Q: The target is a DUF433 domain-containing protein from the Terrabacteria group.

Target sequence: MLDTNPPRSTQYPHIVLTPEDVPIIEGTTMKVIEVVLAQRSYGWTAEEIQINHRYLSMSQIYAALAYYWDNRQALDKDIERREDVIQKQEQVTGESAFAARLRSQGLLK

Starting minibinder sequence: SRVEELLKERERIKQELIAELEAQVLEILKNMPPGDEEESDKISELVEKEEKVRRFGLYSQVIFDPDQEVTKEDVKIYVERN

Here is the predicted structure of the unmutated complex.
Amino acid sequence: MLDTNPPRSTQYPHIVLTPEDVPIIEGTTMKVIEVVLAQRSYGWTAEEIQINHRYLSMSQIYAALAYYWDNRQALDKDIERREDVIQKQEQVTGESAFAARLRSQGLLK
Amino acid sequence: SRVEELLKERERIKQELIAELEAQVLEILKNMPPGDEEESDKISELVEKEEKVRRFGLYSQVIFDPDQEVTKEDVKIYVERN
């Protein structure tokens, strides 16, 4: 059998689960957590999310948010894990070489 | 592979935007005396944008699937809102 398993339905319109149990907007690669992070991290309203992802409808966006609130515990845990990975990688990388050169020359505070 | 090409394109876009921002900083430095506060604020702003472009690279690695297309516009929107 090939890995062509269809996404599994949920109780929510537009929201399906990948074979890895990741909730996405059906017919897209947009994860529910991406919608949540757009609001949480960038301060985007649902309308601003739609403007920046014109292929999504307002119904799809609000379905993702409804799914999130009903599944908050699991999805917040996944978000926290991903944010921790980003933060740790930033700590290892530090400031860019360009910024460091500017700072060493007294051109950046 | 298609995924491999998409990931290379992400890296190309990142480096292109970084190069554009760094070129702008260098152009400002070419034309100003050290210690000019207004121009120093402009330089700091451009360096902050470069940091956000680099953070978007990490964000896309962790949040997006490898087969998800990322455009230059996606990066610019992220930088503008952060």

A: All structures and effects on binding here are a model's predictions, presumably reasonable but not measured.

Q: The first step is Val47Phe, in the binder's second helix, where valine rests against the target's Leu108. How does it fare?

A: It ranks lower than the starting design, which remains the parent, meaning the best design so far. Phenylalanine reaches the target's Phe98, Ala99 and Leu102 as well as Leu108, but binder Glu50 and Arg54 lose touch with target Ser96. The bulky ring may gain its contacts by displacing its neighbours.

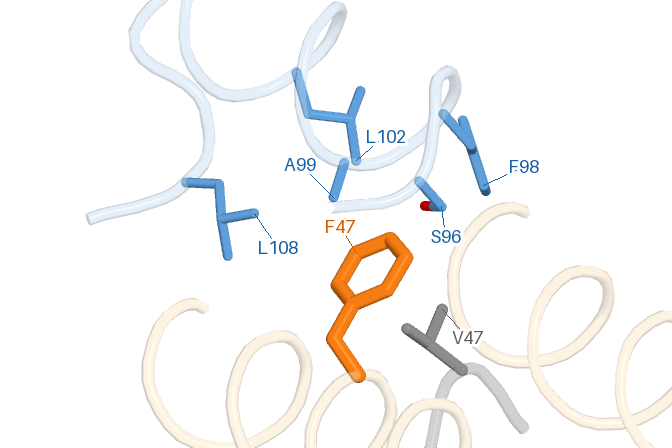
Val47Phe, with the old side chain in gray, the new one in orange, and target Ser96, Phe98, Ala99, Leu102 and Leu108 in blue. These views use one predicted model apiece and draw its polar contacts as dashes; the text goes by what most predictions agree on, which may be fewer bonds.

Q: Binder Ile63, ending helix 2, lies against the target's Glu34, Leu37 and Arg82 and has a backbone hydrogen bond to its Lys31. What about Ile63Glu?

A: This is predicted to be severely damaging. The model cannot place the binder reliably, so there are no new contacts to read. A charge probably suits this partly hydrophobic site poorly.

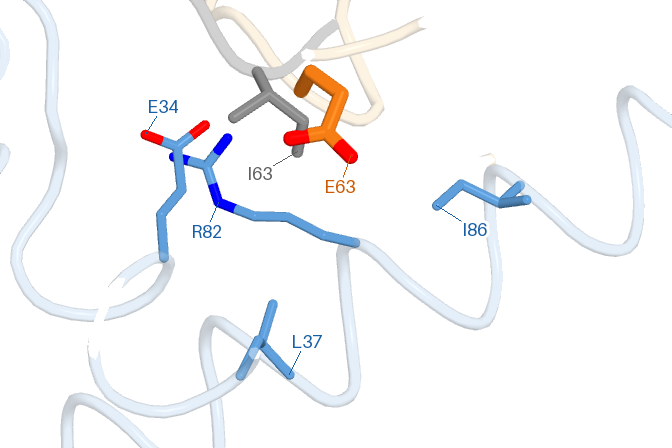
Ile63Glu with target Glu34, Leu37, Arg82 and Ile86.

Q: In helix 1, binder Leu29 touches target Leu107. What does Leu29Phe do?

A: The variant is inferior by the score. The ring still meets Leu107, but binder Glu50 loses its hydrogen bond to target Ser96. Extra bulk may shift the binder's seating.

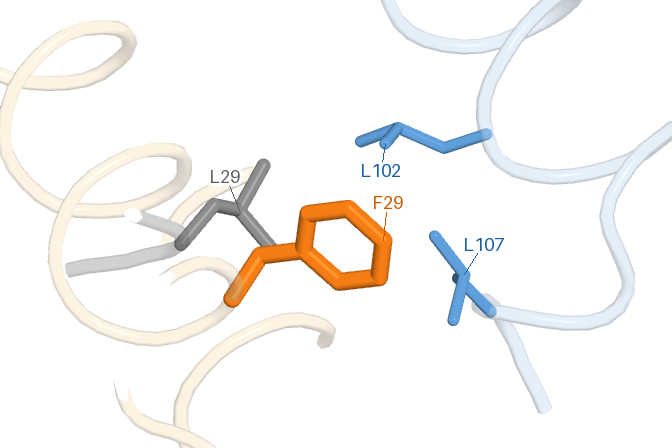
Leu29Phe beside target Leu102 and Leu107.

Q: And Ile63Asp, replacing the isoleucine that sits against target Glu34, Leu37 and Arg82?

A: It is far less likely to bind, by the model. No dependable arrangement of the complex emerges, suggesting that a shorter acid is no better a substitute for the hydrophobic side chain.

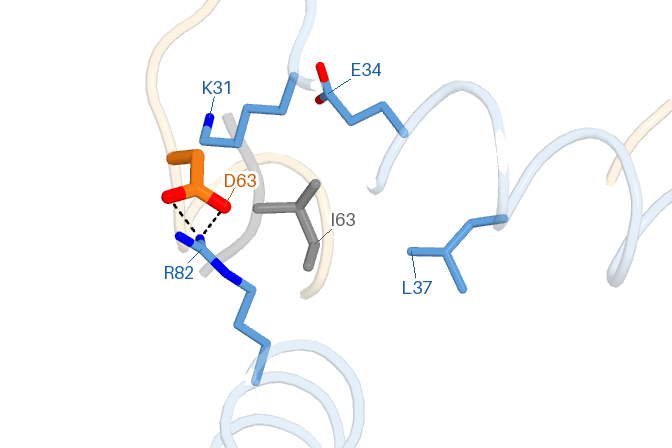
Ile63Asp with target Lys31, Glu34, Leu37 and Arg82.

Q: Glu50, in the binder's helix 2, hydrogen-bonds to target Ser96. What happens with Glu50Asp?

A: The replacement is predicted to impair binding. Aspartate only grazes target Phe98, and binder Glu51 bonds to Ser96 instead. Since the charge is unchanged, the shorter reach is the likely cause.

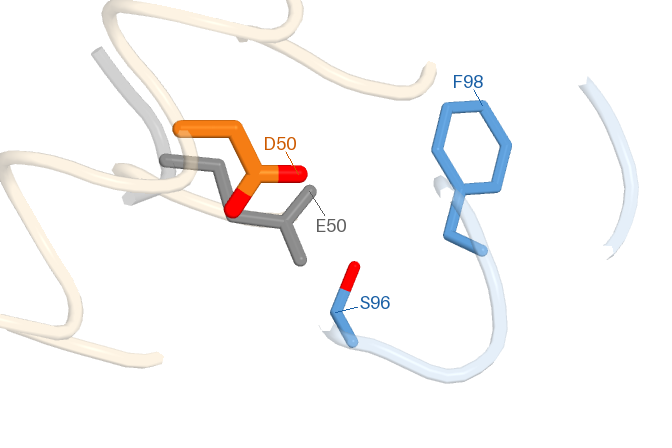
Glu50Asp near target Ser96 and Phe98.

Q: Gln68, in the binder loop after helix 2, hydrogen-bonds to target Glu34. How does Gln68Asp compare?

A: It ranks about level with the parent and is not kept. Aspartate puts a negative charge near Glu34 at no evident cost, perhaps because the loop can adjust.

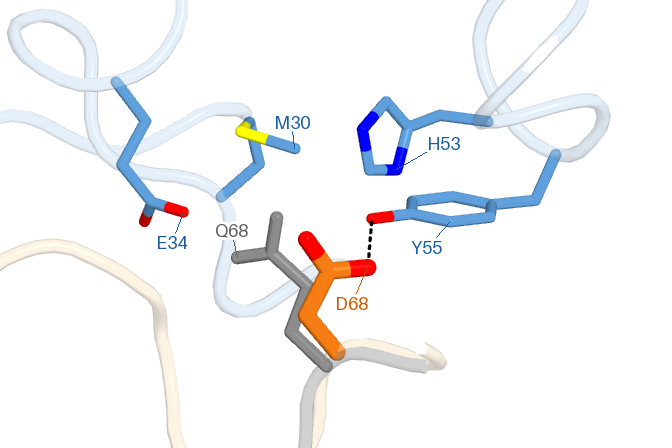
Gln68Asp, with the old binder laid onto the new pose, near target Met30, Glu34, His53 and Tyr55.

Q: Asp74, in the binder's helix 3, has no steady contact with the target. What comes of Asp74Met?

A: It is predicted to improve binding greatly, and this variant becomes the parent. Methionine settles against the target's Tyr42 and Trp44, although the salt bridge from binder Asp65 to target Lys31 disappears. A flexible, nonpolar side chain can plausibly cover these aromatic rings as a short acid cannot.

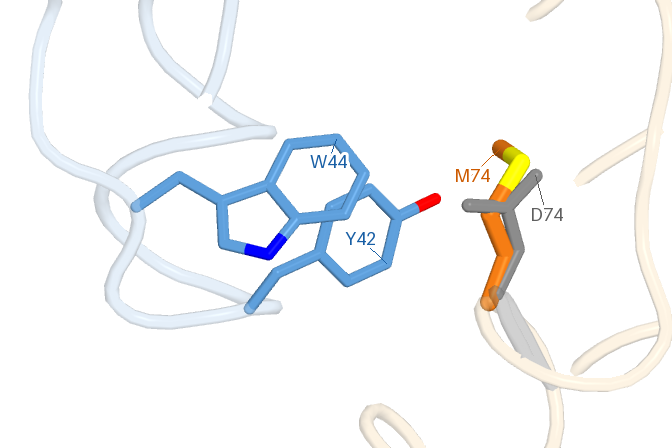
Asp74Met, with the old binder laid onto the new pose, beside target Tyr42 and Trp44.

Q: In this parent, binder Gln68 only brushes target Met30, Glu34, His53 and Tyr55. What about Gln68Ser?

A: The ranking hardly moves, so the parent stays. Serine lightly touches target Thr29 and Glu34, and binder Asp65 regains its salt bridge to target Lys31. As with aspartate, this side chain seems to matter little.

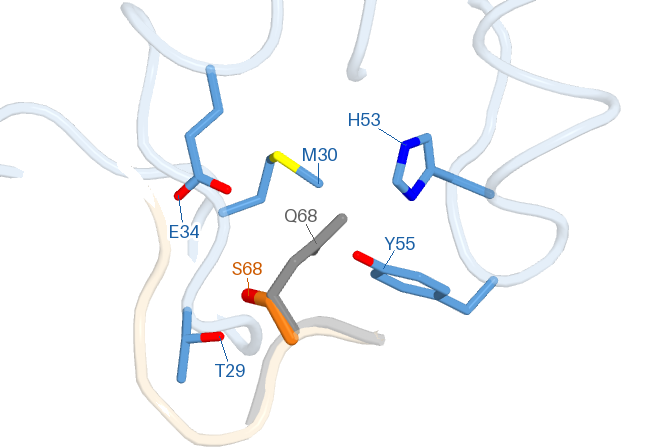
Gln68Ser among target Thr29, Met30, Glu34, His53 and Tyr55.

Q: Binder Arg55, in helix 2, lies against target Ile86 and forms a salt bridge with target Glu90. How does Arg55Asn do?

A: It ranks far lower. Asparagine hydrogen-bonds to Glu90 but gives up the salt bridge and the Ile86 contact. Binder Glu50, Phe56 and Leu58 also lose their respective contacts with target Ser96, Tyr42 and Ile86. Arginine's charge and length probably both help seat this helix.

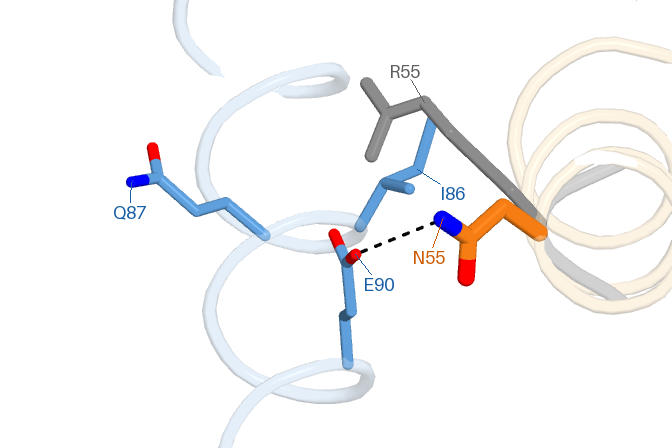
Arg55Asn with target Ile86, Gln87 and Glu90.

Q: In helix 1, binder Glu22 leans on target Phe98. What is the effect of Glu22Asp?

A: By the model, binding becomes less likely. Aspartate keeps the Phe98 contact and adds a salt bridge to target Arg101, but binder Val25 and Leu26 leave Phe98 as binder Leu21 and Val47 meet it. The rearranged packing may cost more than the salt bridge returns.

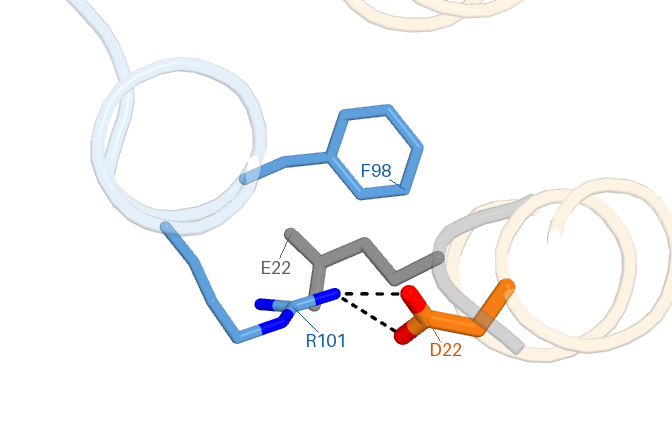
Glu22Asp beside target Phe98 and Arg101.

Q: With Met74 in place, binder Ile63 touches target Leu37 and Arg82 and keeps its backbone bond to Lys31. What does Ile63Asp do here?

A: It is far inferior by the score. This time the model places the binder, with aspartate forming a salt bridge to Arg82 but sitting near the target's negatively charged Glu34. Binder Val62 also loses its backbone bond and packing with Arg82. Repulsion and lost hydrophobic contact likely outweigh the new charge pair.

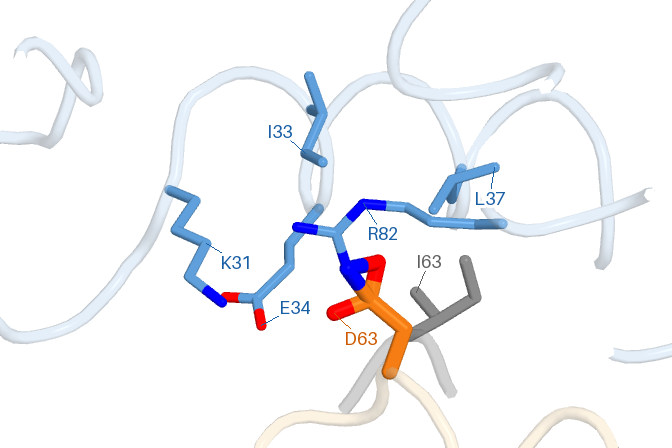
Ile63Asp among target Lys31, Ile33, Glu34, Leu37 and Arg82.

Q: Next door, the binder's loop residue Phe64 rests on target Glu34. What about Phe64Leu?

A: This step ranks higher, so the parent now carries Leu64 along with Met74. Leucine still rests on Glu34, and binder Asp65 gains a backbone hydrogen bond to that residue. Binder Val62 and Tyr78 pick up target Val85 and Ser41, respectively. The smaller side chain may let its surroundings fit more closely.

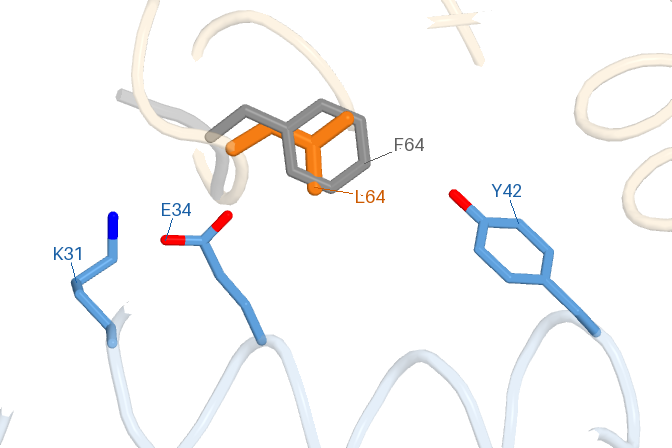
Phe64Leu with target Lys31, Glu34 and Tyr42.

Q: Binder Tyr59, in helix 2, touches target Ile86 and hydrogen-bonds to target Ser41. What follows from Tyr59Phe?

A: It is predicted to be tolerated, with no gain to carry forward. Phenylalanine lies against target Leu37 and Ser41 without the hydrogen bond, which suggests that the hydroxyl contributes little.

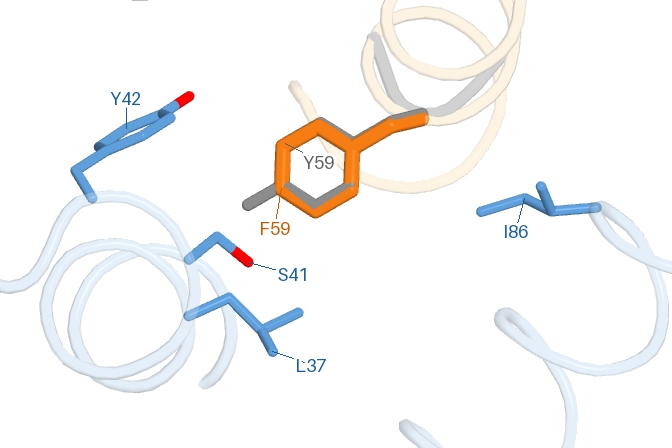
Tyr59Phe near target Leu37, Ser41, Tyr42 and Ile86.

Q: Glu51, in the same binder helix, makes no consistent target contact. How does Glu51Tyr fare?

A: It is predicted to impair binding severely. The model finds no trustworthy placement for the binder, so contacts do not explain the result.

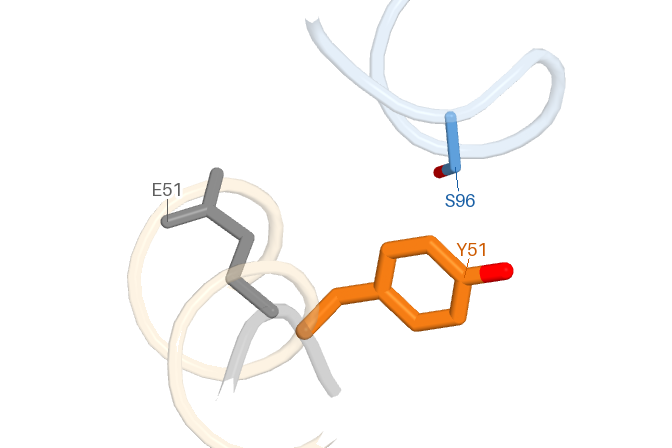
Glu51Tyr, with the variant laid onto the parent's pose, near target Ser96.

Q: One turn along, binder Arg54 lies against target Ser96. And Arg54Lys?

A: The two are about equal by the score, and arginine stays. Lysine only skims Ser96, so close packing here appears dispensable, at least when the positive charge remains.

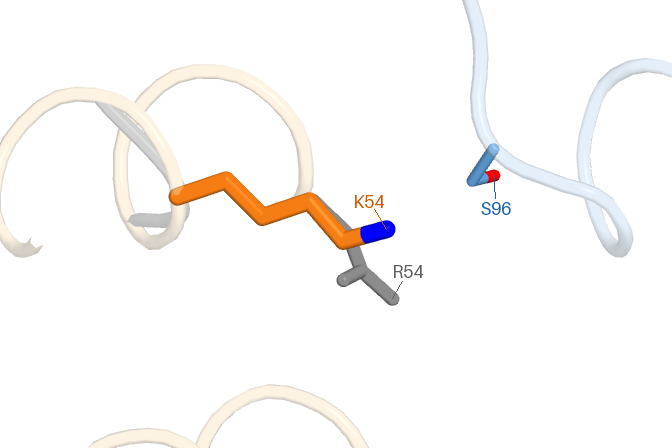
Arg54Lys beside target Ser96.

Q: What about Tyr59Ala, which removes the binder ring that meets target Ser41 and Ile86?

A: It is about as likely to bind as the parent, by the model, and is not adopted. Alanine still touches Ile86, which gains binder Ile63 as a neighbour and loses binder Leu58. Even the ring seems to add little.

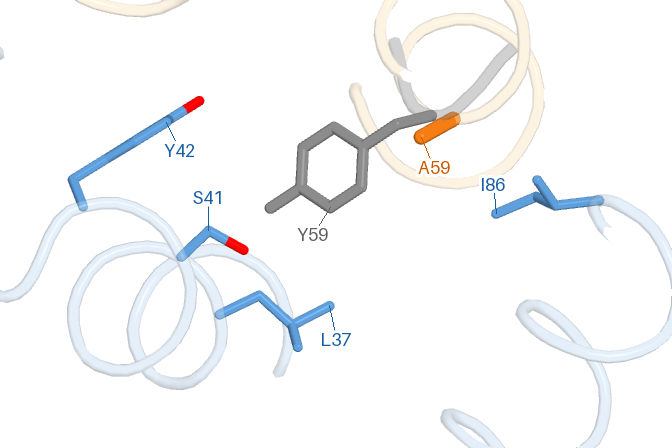
Tyr59Ala with target Leu37, Ser41, Tyr42 and Ile86.

Q: Glu22Lys reverses the charge of the binder residue leaning on target Phe98. What happens?

A: The predicted effect is neutral, leaving the parent unchanged. Lysine keeps the Phe98 contact, though binder Leu26 loses it. Given that aspartate ranks lower, length may matter more here than charge.

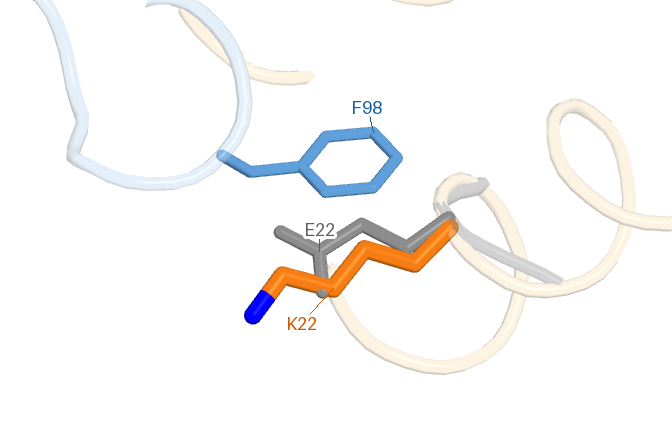
Glu22Lys beside target Phe98.

Q: In helix 3, binder Ile77 touches target Tyr42. How does Ile77Glu compare?

A: It ranks about the same, and isoleucine is retained. Glutamate also touches Tyr42, while binder Asp65 loses its backbone bond to target Glu34. The new side chain's carbon stem may supply the packing while its charge stays in water.

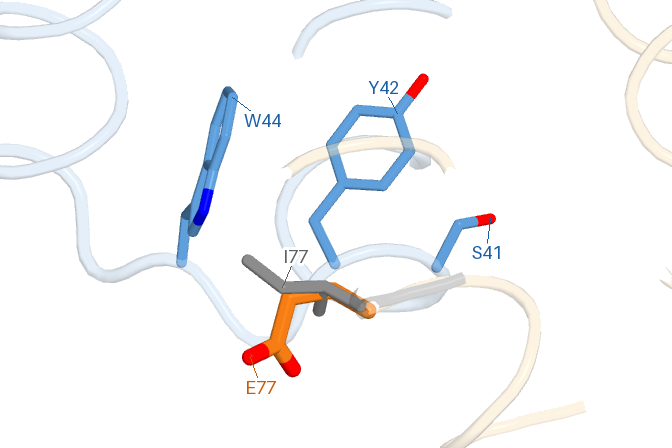
Ile77Glu near target Ser41, Tyr42 and Trp44.

Q: Binder Gln24, in helix 1, has no lasting contact with the target. What does Gln24Lys do?

A: Predicted binding is essentially unchanged, and the parent stands. Lysine makes no steady contact either, as expected for a position outside the interface.

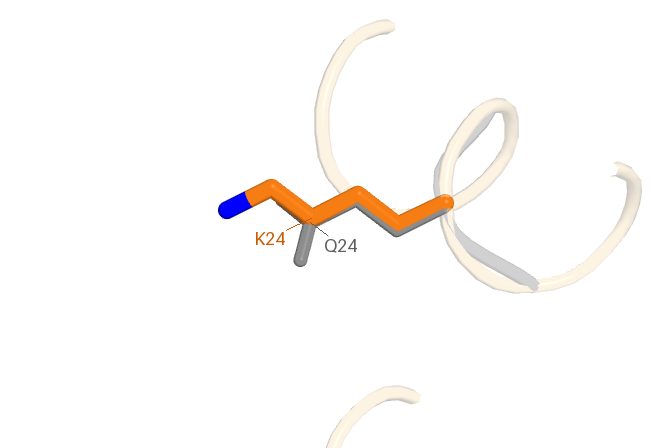
Gln24Lys, with no target residue close enough to be drawn.

Q: Which design is best overall?

A: The one carrying Asp74Met and Phe64Leu. It ranks far higher than the start, and its interface is predicted with confidence.

Final sequence: SRVEELLKERERIKQELIAELEAQVLEILKNMPPGDEEESDKISELVEKEEKVRRFGLYSQVILDPDQEVTKEMVKIYVERN

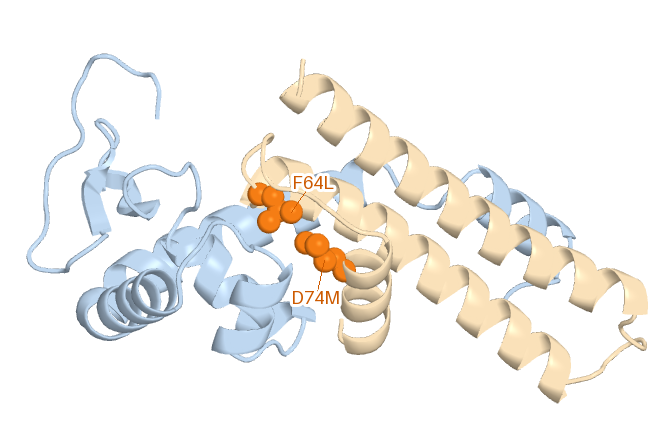
The whole final complex, with the target in pale blue, the binder in pale orange, and the Asp74Met and Phe64Leu side chains as orange spheres.

Q: What does this target want from a binder?

A: The predictions favor hydrophobic side chains at two sites: binder Ile63 against target Leu37 and Arg82, and binder Met74 against target Tyr42 and Trp44. They also favor a long, positive side chain at binder position 55 to pair with target Glu90, and leucine over phenylalanine at binder position 64, beside target Glu34. Reach appears to count at binder position 50, where glutamate bonds to target Ser96, and at position 22, where either glutamate or lysine lies on target Phe98.

Binder positions 24, 54, 59, 68 and 77 tolerate the replacements tried. The model disfavors an acid at binder position 63, asparagine at 55 and tyrosine at 51 most strongly, followed by aspartate at 22 or 50 and phenylalanine at 29 or 47. An added contact or salt bridge is not enough in these predictions when the neighbouring fit suffers.